Biochemist: The target is a sporulation protein from Bacillaceae, possibly just one domain of it.

Target sequence: MNTMISDYVSRINIGTPKVKIIINKTTFFQGEMLEGTIHIVGGLFRTKVKRYDIEFIGRDQESGKEHIYNERVVYSTLVCKRSEKNVLPFCLKISEDLPIHLQYVIRCRVVLENIEDFEEEYPVTIKFLMR

Starting minibinder: MSEKKFAKEKISPKAFKIPKELIEKLNEIFEEILKEKGFEFNVLLYVFKKGDDYYVTLGFQPDVSEETVKKIFEALKEANEKLEAEQ

Modelled complex:
Amino acid sequence: MNTMISDYVSRINIGTPKVKIIINKTTFFQGEMLEGTIHIVGGLFRTKVKRYDIEFIGRDQESGKEHIYNERVVYSTLVCKRSEKNVLPFCLKISEDLPIHLQYVIRCRVVLENIEDFEEEYPVTIKFLMR
Amino acid sequence: MSEKKFAKEKISPKAFKIPKELIEKLNEIFEEILKEKGFEFNVLLYVFKKGDDYYVTLGFQPDVSEETVKKIFEALKEANEKLEAEQ
């Protein structure tokens, strides 16, 4: 019973869009341009891509607070057809005057119509120029 | 298997200022404009903030002609002028 249900659920999950995000590198200087692409493969049903958000976040390990230093929001009229491959570009400037000792991440969110948002974080290393 | 790739070389160099309250409706607004003008391609709407103002630039697939890009930009300008007149 459980094995058959698990197999059935796995096959149903194949029918949803697959999202993969690629960022050009993991280490940046302040002020440098981060570039990336979002790769979406359509599932069994047409799915509208409403927007995608890219956030550059500093996380204070001591307090746990997050600070959004920059963000890019891209709205879209794109409809992903069955099995269709789409590549969406994005870019974001790594902010200047960043505090030392924060944990920095890029948080990417893809908002699809009638489907739970795809969201992932990607750690990045910020190089600070030494005097 | 078909593949759509958006290229930055087809991004309009002109940014269009948009009221903050319309940002959440951008995809619906553009879907309607494209449908009314008979265009069957998709656009990306790059939103950025400069000072207290919000701006939008457009991203197109490489096969969209320069003439068509110009027509879309003109349609957007016309739509914005109508919104300002309705204030």

Structural biologist: All the structures and binding effects here are predicted, not measured.

Biochemist: What happens with Glu31Leu, in the binder's first helix?

Structural biologist: The modelled interface deteriorates sharply. Glu31 rests against the target's Thr77, and with leucine the binder has no reliable placement. The target's Lys48 is nearby, so losing a complementary negative charge may be the problem.

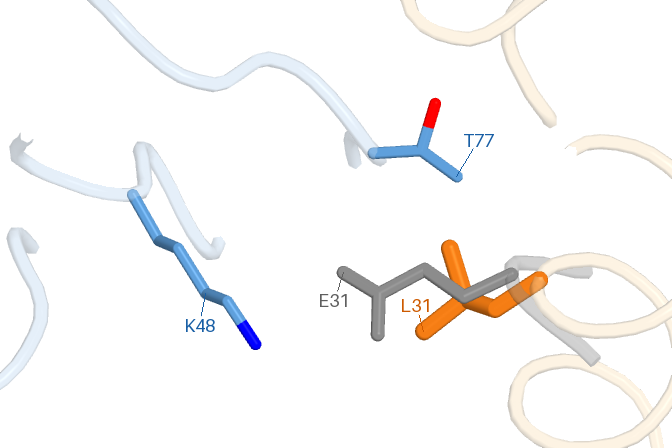
Glu31Leu, overlaid on the earlier pose near Lys48 and Thr77, with the old side chain gray, the new one orange and target residues blue. In every panel, a dashed line is a polar contact in that particular model; the text goes by what most predictions agree on, which may be fewer bonds.

Biochemist: And Leu26Ala, in the same helix?

Structural biologist: It is predicted to be neutral. Leu26 touches the target's Tyr75, while the shorter alanine makes no consistent contact, so that bit of packing seems dispensable. The starting design remains the current lead.

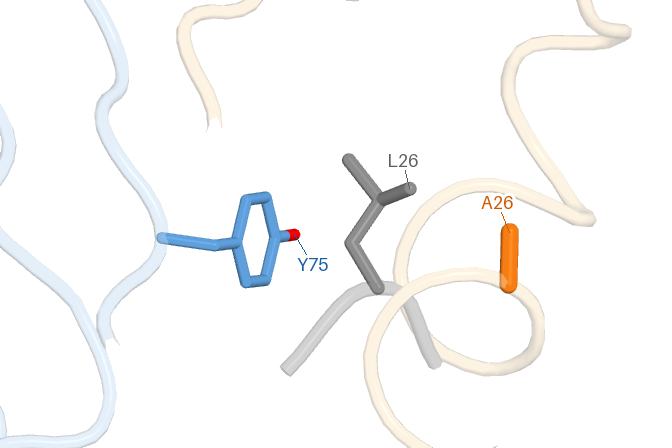
Leu26Ala beside the target's Tyr75.

Biochemist: What about Ile23Val, a turn earlier?

Structural biologist: Computed binding goes up, and this mutant becomes the current lead. Valine is one carbon smaller but still offers a hydrophobic surface to the ring of the target's Tyr75. Elsewhere, the binder's Met1 loses contact with the target's Ser83. Neither observation clearly explains the gain.

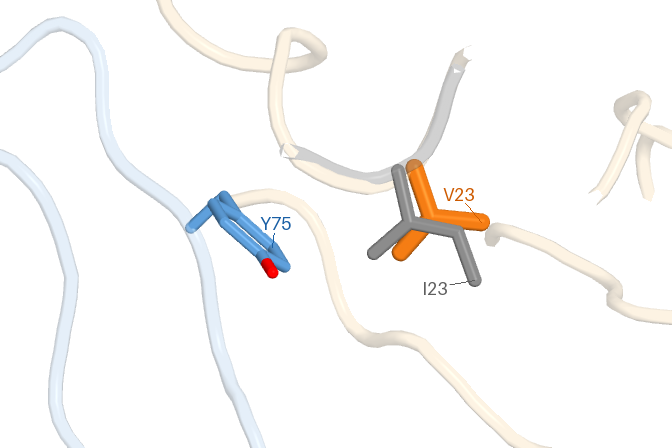
Ile23Val with the target's Tyr75.

Biochemist: How does Glu9Val fare, in the binder's first strand?

Structural biologist: Predicted affinity falls. Glu9 has no stable contact with the target, whereas valine reaches the target's Pro89. An added hydrophobic contact is no guarantee of improvement, and the contacts leave this loss unexplained.

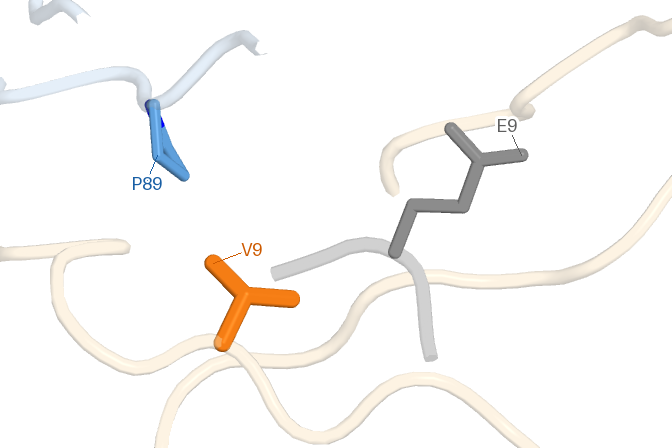
Glu9Val near the target's Pro89, with the old binder overlaid on the new pose.

Biochemist: What does Tyr46Leu do in the second strand?

Structural biologist: Computed binding goes down a long way. This strand pairs with a target strand through backbone hydrogen bonds, and both tyrosine and leucine lie against the target's Val74, so that contact alone is not enough. With the target's Arg72 close by, a purely aliphatic side chain may be a poor match.

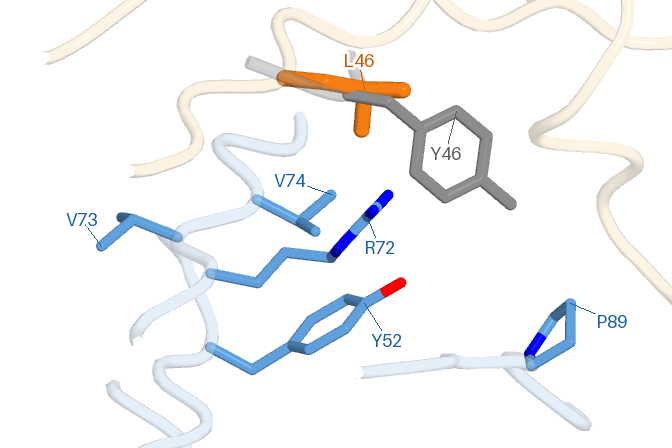
Tyr46Leu among the target's Tyr52, Arg72, Val73, Val74 and Pro89.

Biochemist: And Phe6Trp, in the N-terminal loop?

Structural biologist: That substitution is predicted to be deleterious. Phe6 sits against the target's Leu88 and Pro89; tryptophan keeps both and also reaches Leu78. The larger ring may fit this hydrophobic patch awkwardly despite covering more of it.

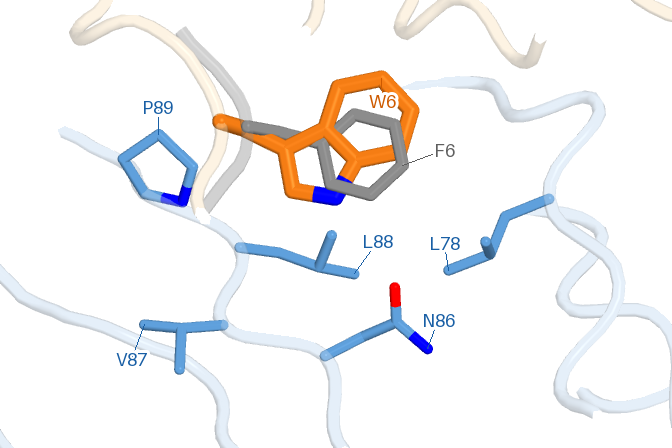
Phe6Trp by the target's Leu78, Val87, Leu88 and Pro89.

Biochemist: What if Phe6Leu comes with Glu24Trp and Leu34Lys in the first helix?

Structural biologist: Predicted affinity is much lower. In the current lead, Phe6 meets the target's Leu88 and Pro89, while Glu24 only grazes its Tyr75 and Leu34 its Thr77. The mutant cannot be docked with confidence, and the blame cannot be assigned to any one substitution.

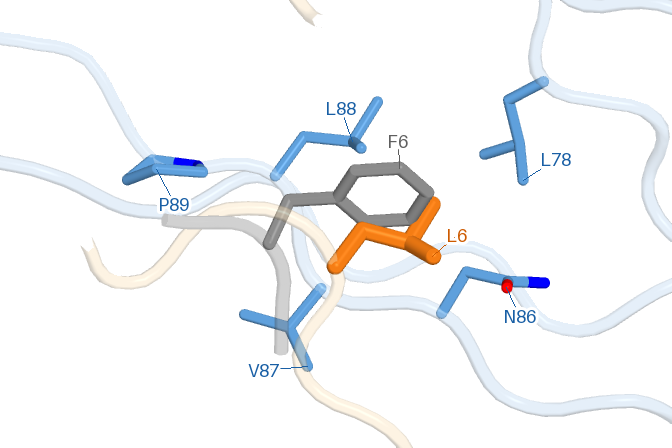
Phe6Leu by the target's Leu78, Val87, Leu88 and Pro89.

Biochemist: How about Lys5Val in the N-terminal loop, with Tyr46Asp and Val47Gly in the second strand?

Structural biologist: The modelled interface improves, and all three carry forward into the current lead. Val5 touches the target's Val87, as lysine does. Asp46 keeps the contact with the target's Val74 and adds a salt bridge to its Arg72. Gly47 gives up valine's contact with the target's Tyr75, but retains the backbone pairing with Val73 and gains a backbone hydrogen bond to Arg72. Engaging that arginine is a plausible reason for the gain, though no substitution is isolated.

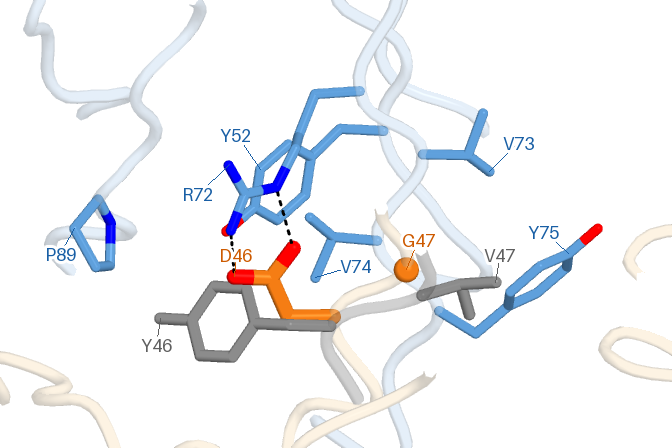
Tyr46Asp and Val47Gly along the target's Arg72, Val73, Val74 and Tyr75.

Biochemist: What about Phe48Leu, the next residue along?

Structural biologist: Predicted affinity is lower. Both side chains lean on the target's Arg72, and the binder's Lys8 gains a contact with the target's Pro89. Aromatic rings can interact favorably with arginine's flat, positively charged end, so the missing ring may account for the drop.

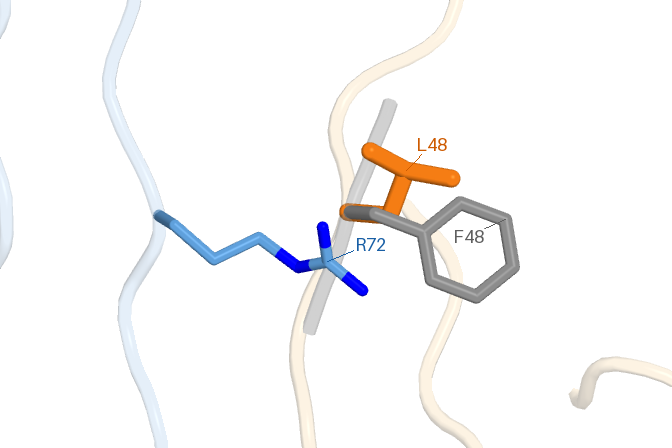
Phe48Leu beside the target's Arg72.

Biochemist: And Leu45Gln, in the same strand?

Structural biologist: Computed binding goes down steeply. Glutamine preserves both the backbone pairing and the packing with the target's Tyr75, but the binder's Phe41 loses its backbone hydrogen bond to the target's Thr77. A polar amide may sit poorly where leucine fits, disturbing the preceding loop.

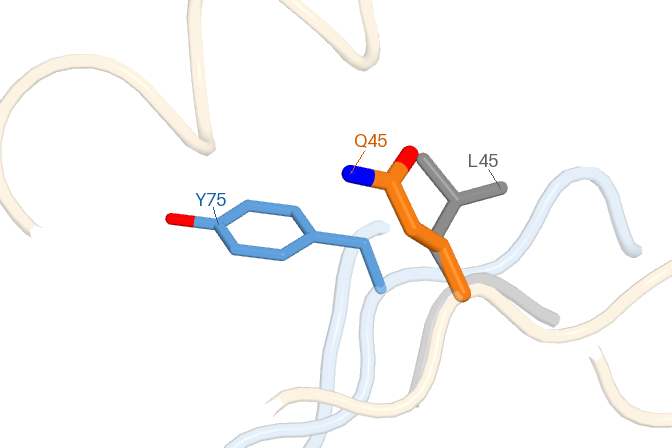
Leu45Gln with the target's Tyr75.

Biochemist: What is the result of Tyr54His, in the third strand?

Structural biologist: It is predicted to be strongly deleterious. Tyr54 just brushes the target's Val73, and histidine has no lasting target contact. The hydrogen bond from the binder's Phe41 to the target's Thr77 disappears again. So large a loss from so marginal a contact suggests that the tyrosine helps support the binder's own shape.

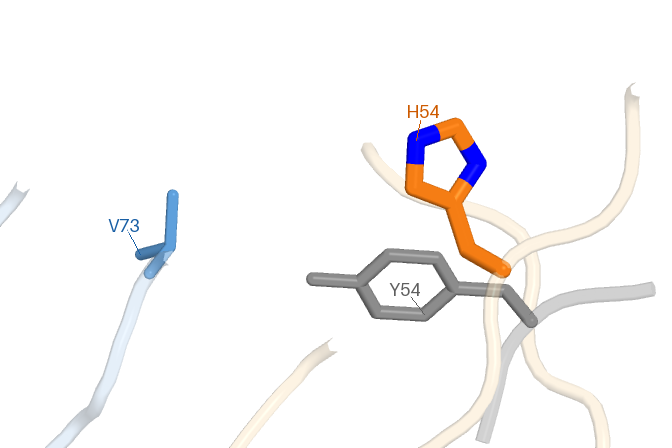
Tyr54His near the target's Val73.

Biochemist: Back in the second strand, what does Phe48Trp do?

Structural biologist: Predicted affinity rises, making this the current lead. Like phenylalanine, tryptophan lies against the target's Arg72, although the binder's Gly47 loses its hydrogen bond to that residue. Tryptophan ranks above phenylalanine and leucine below it, consistent with a broad, electron-rich ring suiting the arginine.

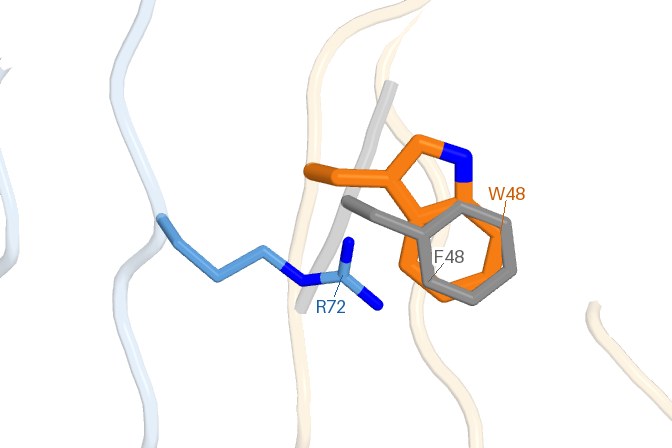
Phe48Trp beside the target's Arg72.

Biochemist: What about Glu9Lys, Leu45Val and Asp46Glu together?

Structural biologist: The modelled interface deteriorates. Position 9 makes no persistent target contact with either charge. Val45 maintains the backbone pairing with the target's Tyr75, and Glu46 keeps both the Arg72 salt bridge and the Val74 contact. With the same partners throughout, the contacts reveal neither the cause nor the substitution responsible.

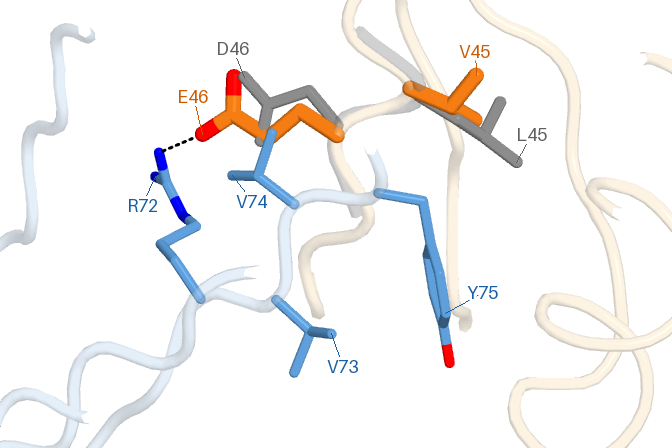
Leu45Val and Asp46Glu along the target's Arg72, Val73, Val74 and Tyr75.

Biochemist: And Glu24Asp, in the first helix?

Structural biologist: Computed binding goes down. Both acids touch the target's Tyr75, and aspartate adds a hydrogen bond to it. The binder's Leu45 and Met1 also regain contacts with the target's Tyr75 and Ser83, respectively. These gains don't explain a loss, though aspartate's weaker preference for helices might contribute.

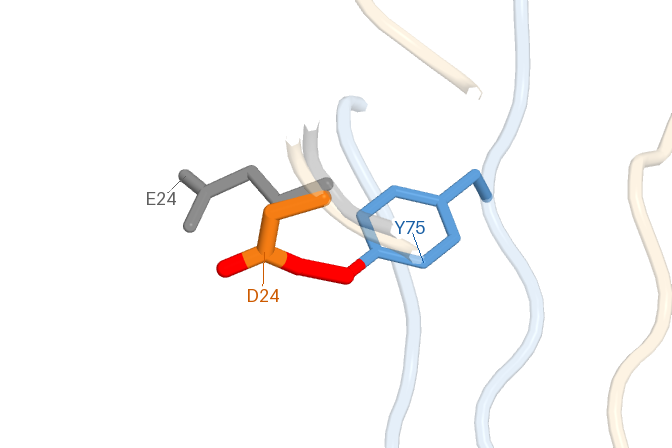
Glu24Asp with the target's Tyr75.

Biochemist: How do Leu44Ile, Asp46Tyr and Gly47Phe fare in the second strand?

Structural biologist: Predicted affinity falls drastically. In the current lead, Leu44 covers the target's Val74 and Ser76, Asp46 bridges to its Arg72, and Gly47 pairs with its Val73. The mutant has no trustworthy binding pose. Removing the charge while adding two bulky rings could disrupt the strand pairing, but the individual effects are unknown.

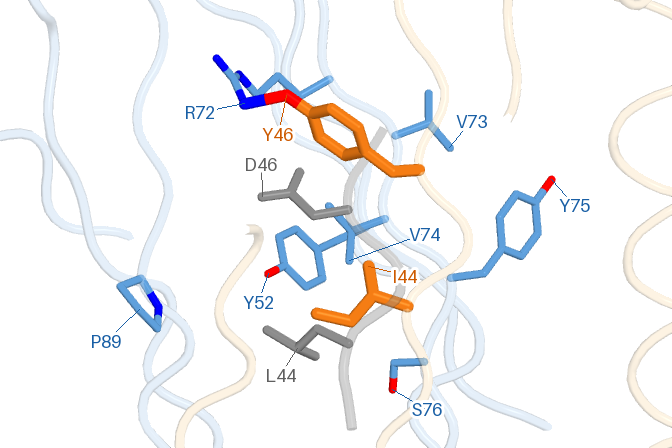
Leu44Ile and Asp46Tyr facing the target's Arg72, Val74, Tyr75 and Ser76.

Biochemist: What does Glu9Val do in the current lead?

Structural biologist: This time it is predicted to be neutral, and it is not kept. Neither residue holds a contact with the target, and the binder's Asn42 loses touch with the target's Leu78. Valine no longer reaches the target's Pro89, a reminder that one substitution can behave differently as the surrounding design changes.

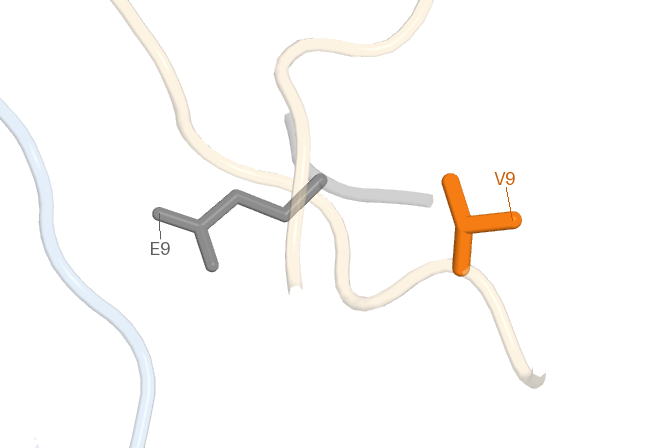
Glu9Val, with the old binder overlaid on the new pose and no target residue close enough to draw.

Biochemist: And Ala7Val in the first strand, with Glu24Met and Asn27Ile in the first helix?

Structural biologist: Predicted affinity is lower. Position 7 has no regular target contact either way. Met24 and Ile27 meet the target's Tyr75, as the polar residues they replace do, and the binder's Phe30 gains a contact with the target's Thr77. Making this surface more hydrophobic brings no benefit in this combination, and the contacts don't show why.

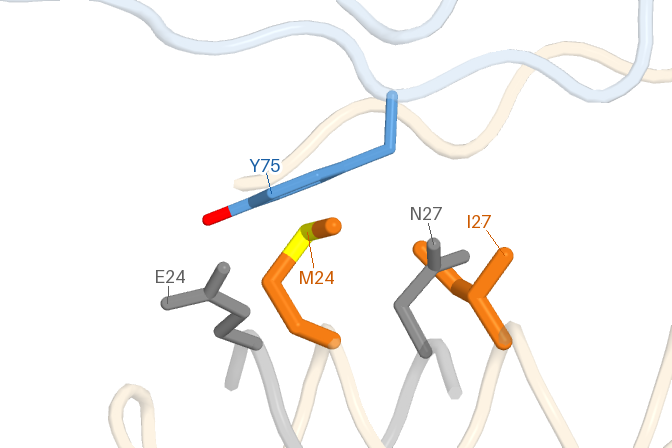
Glu24Met and Asn27Ile around the target's Tyr75.

Biochemist: Which design comes out best overall?

Structural biologist: The one carrying Lys5Val, Ile23Val, Tyr46Asp, Val47Gly and Phe48Trp. Its predicted affinity is far higher than the starting design's, and its interface is modelled with confidence.

Final sequence: MSEKVFAKEKISPKAFKIPKELVEKLNEIFEEILKEKGFEFNVLLDGWKKGDDYYVTLGFQPDVSEETVKKIFEALKEANEKLEAEQ

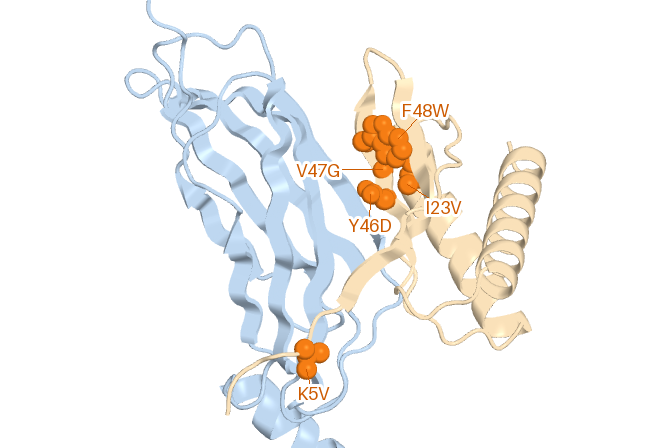
The final complex, with the target pale blue, the binder pale orange and side chains that differ from the start as orange spheres.

Biochemist: So what does this target want from a binder?

Structural biologist: The predictions favor a strand paired along the target's Arg72 to Thr77, with binder residues 43, 45 and 47 hydrogen-bonding through their backbones to Thr77, Tyr75 and Val73. In the binder, Leu44 covers the target's Val74 and Ser76, and leucine is preferred to polar glutamine at 45. The target's Arg72 appears to suit a large aromatic at 48 and an acid at 46, although the support for Asp46 and Gly47 comes only from combined substitutions.

Alongside that strand, the binder's Val23, Glu24 and Asn27 gather around the target's Tyr75, with valine favored over isoleucine at 23 and glutamate over aspartate at 24. Charge pairs flank them: the binder's Lys20 with the target's Glu71, and the binder's Glu31 with the target's Lys48. The predictions also favor keeping the binder's Phe6 and Tyr54.

They argue against leucine at binder positions 31, 46 or 48, against crowding the paired strand, and against trusting an extra contact for its own sake, since several mutants gain one while computed binding goes down.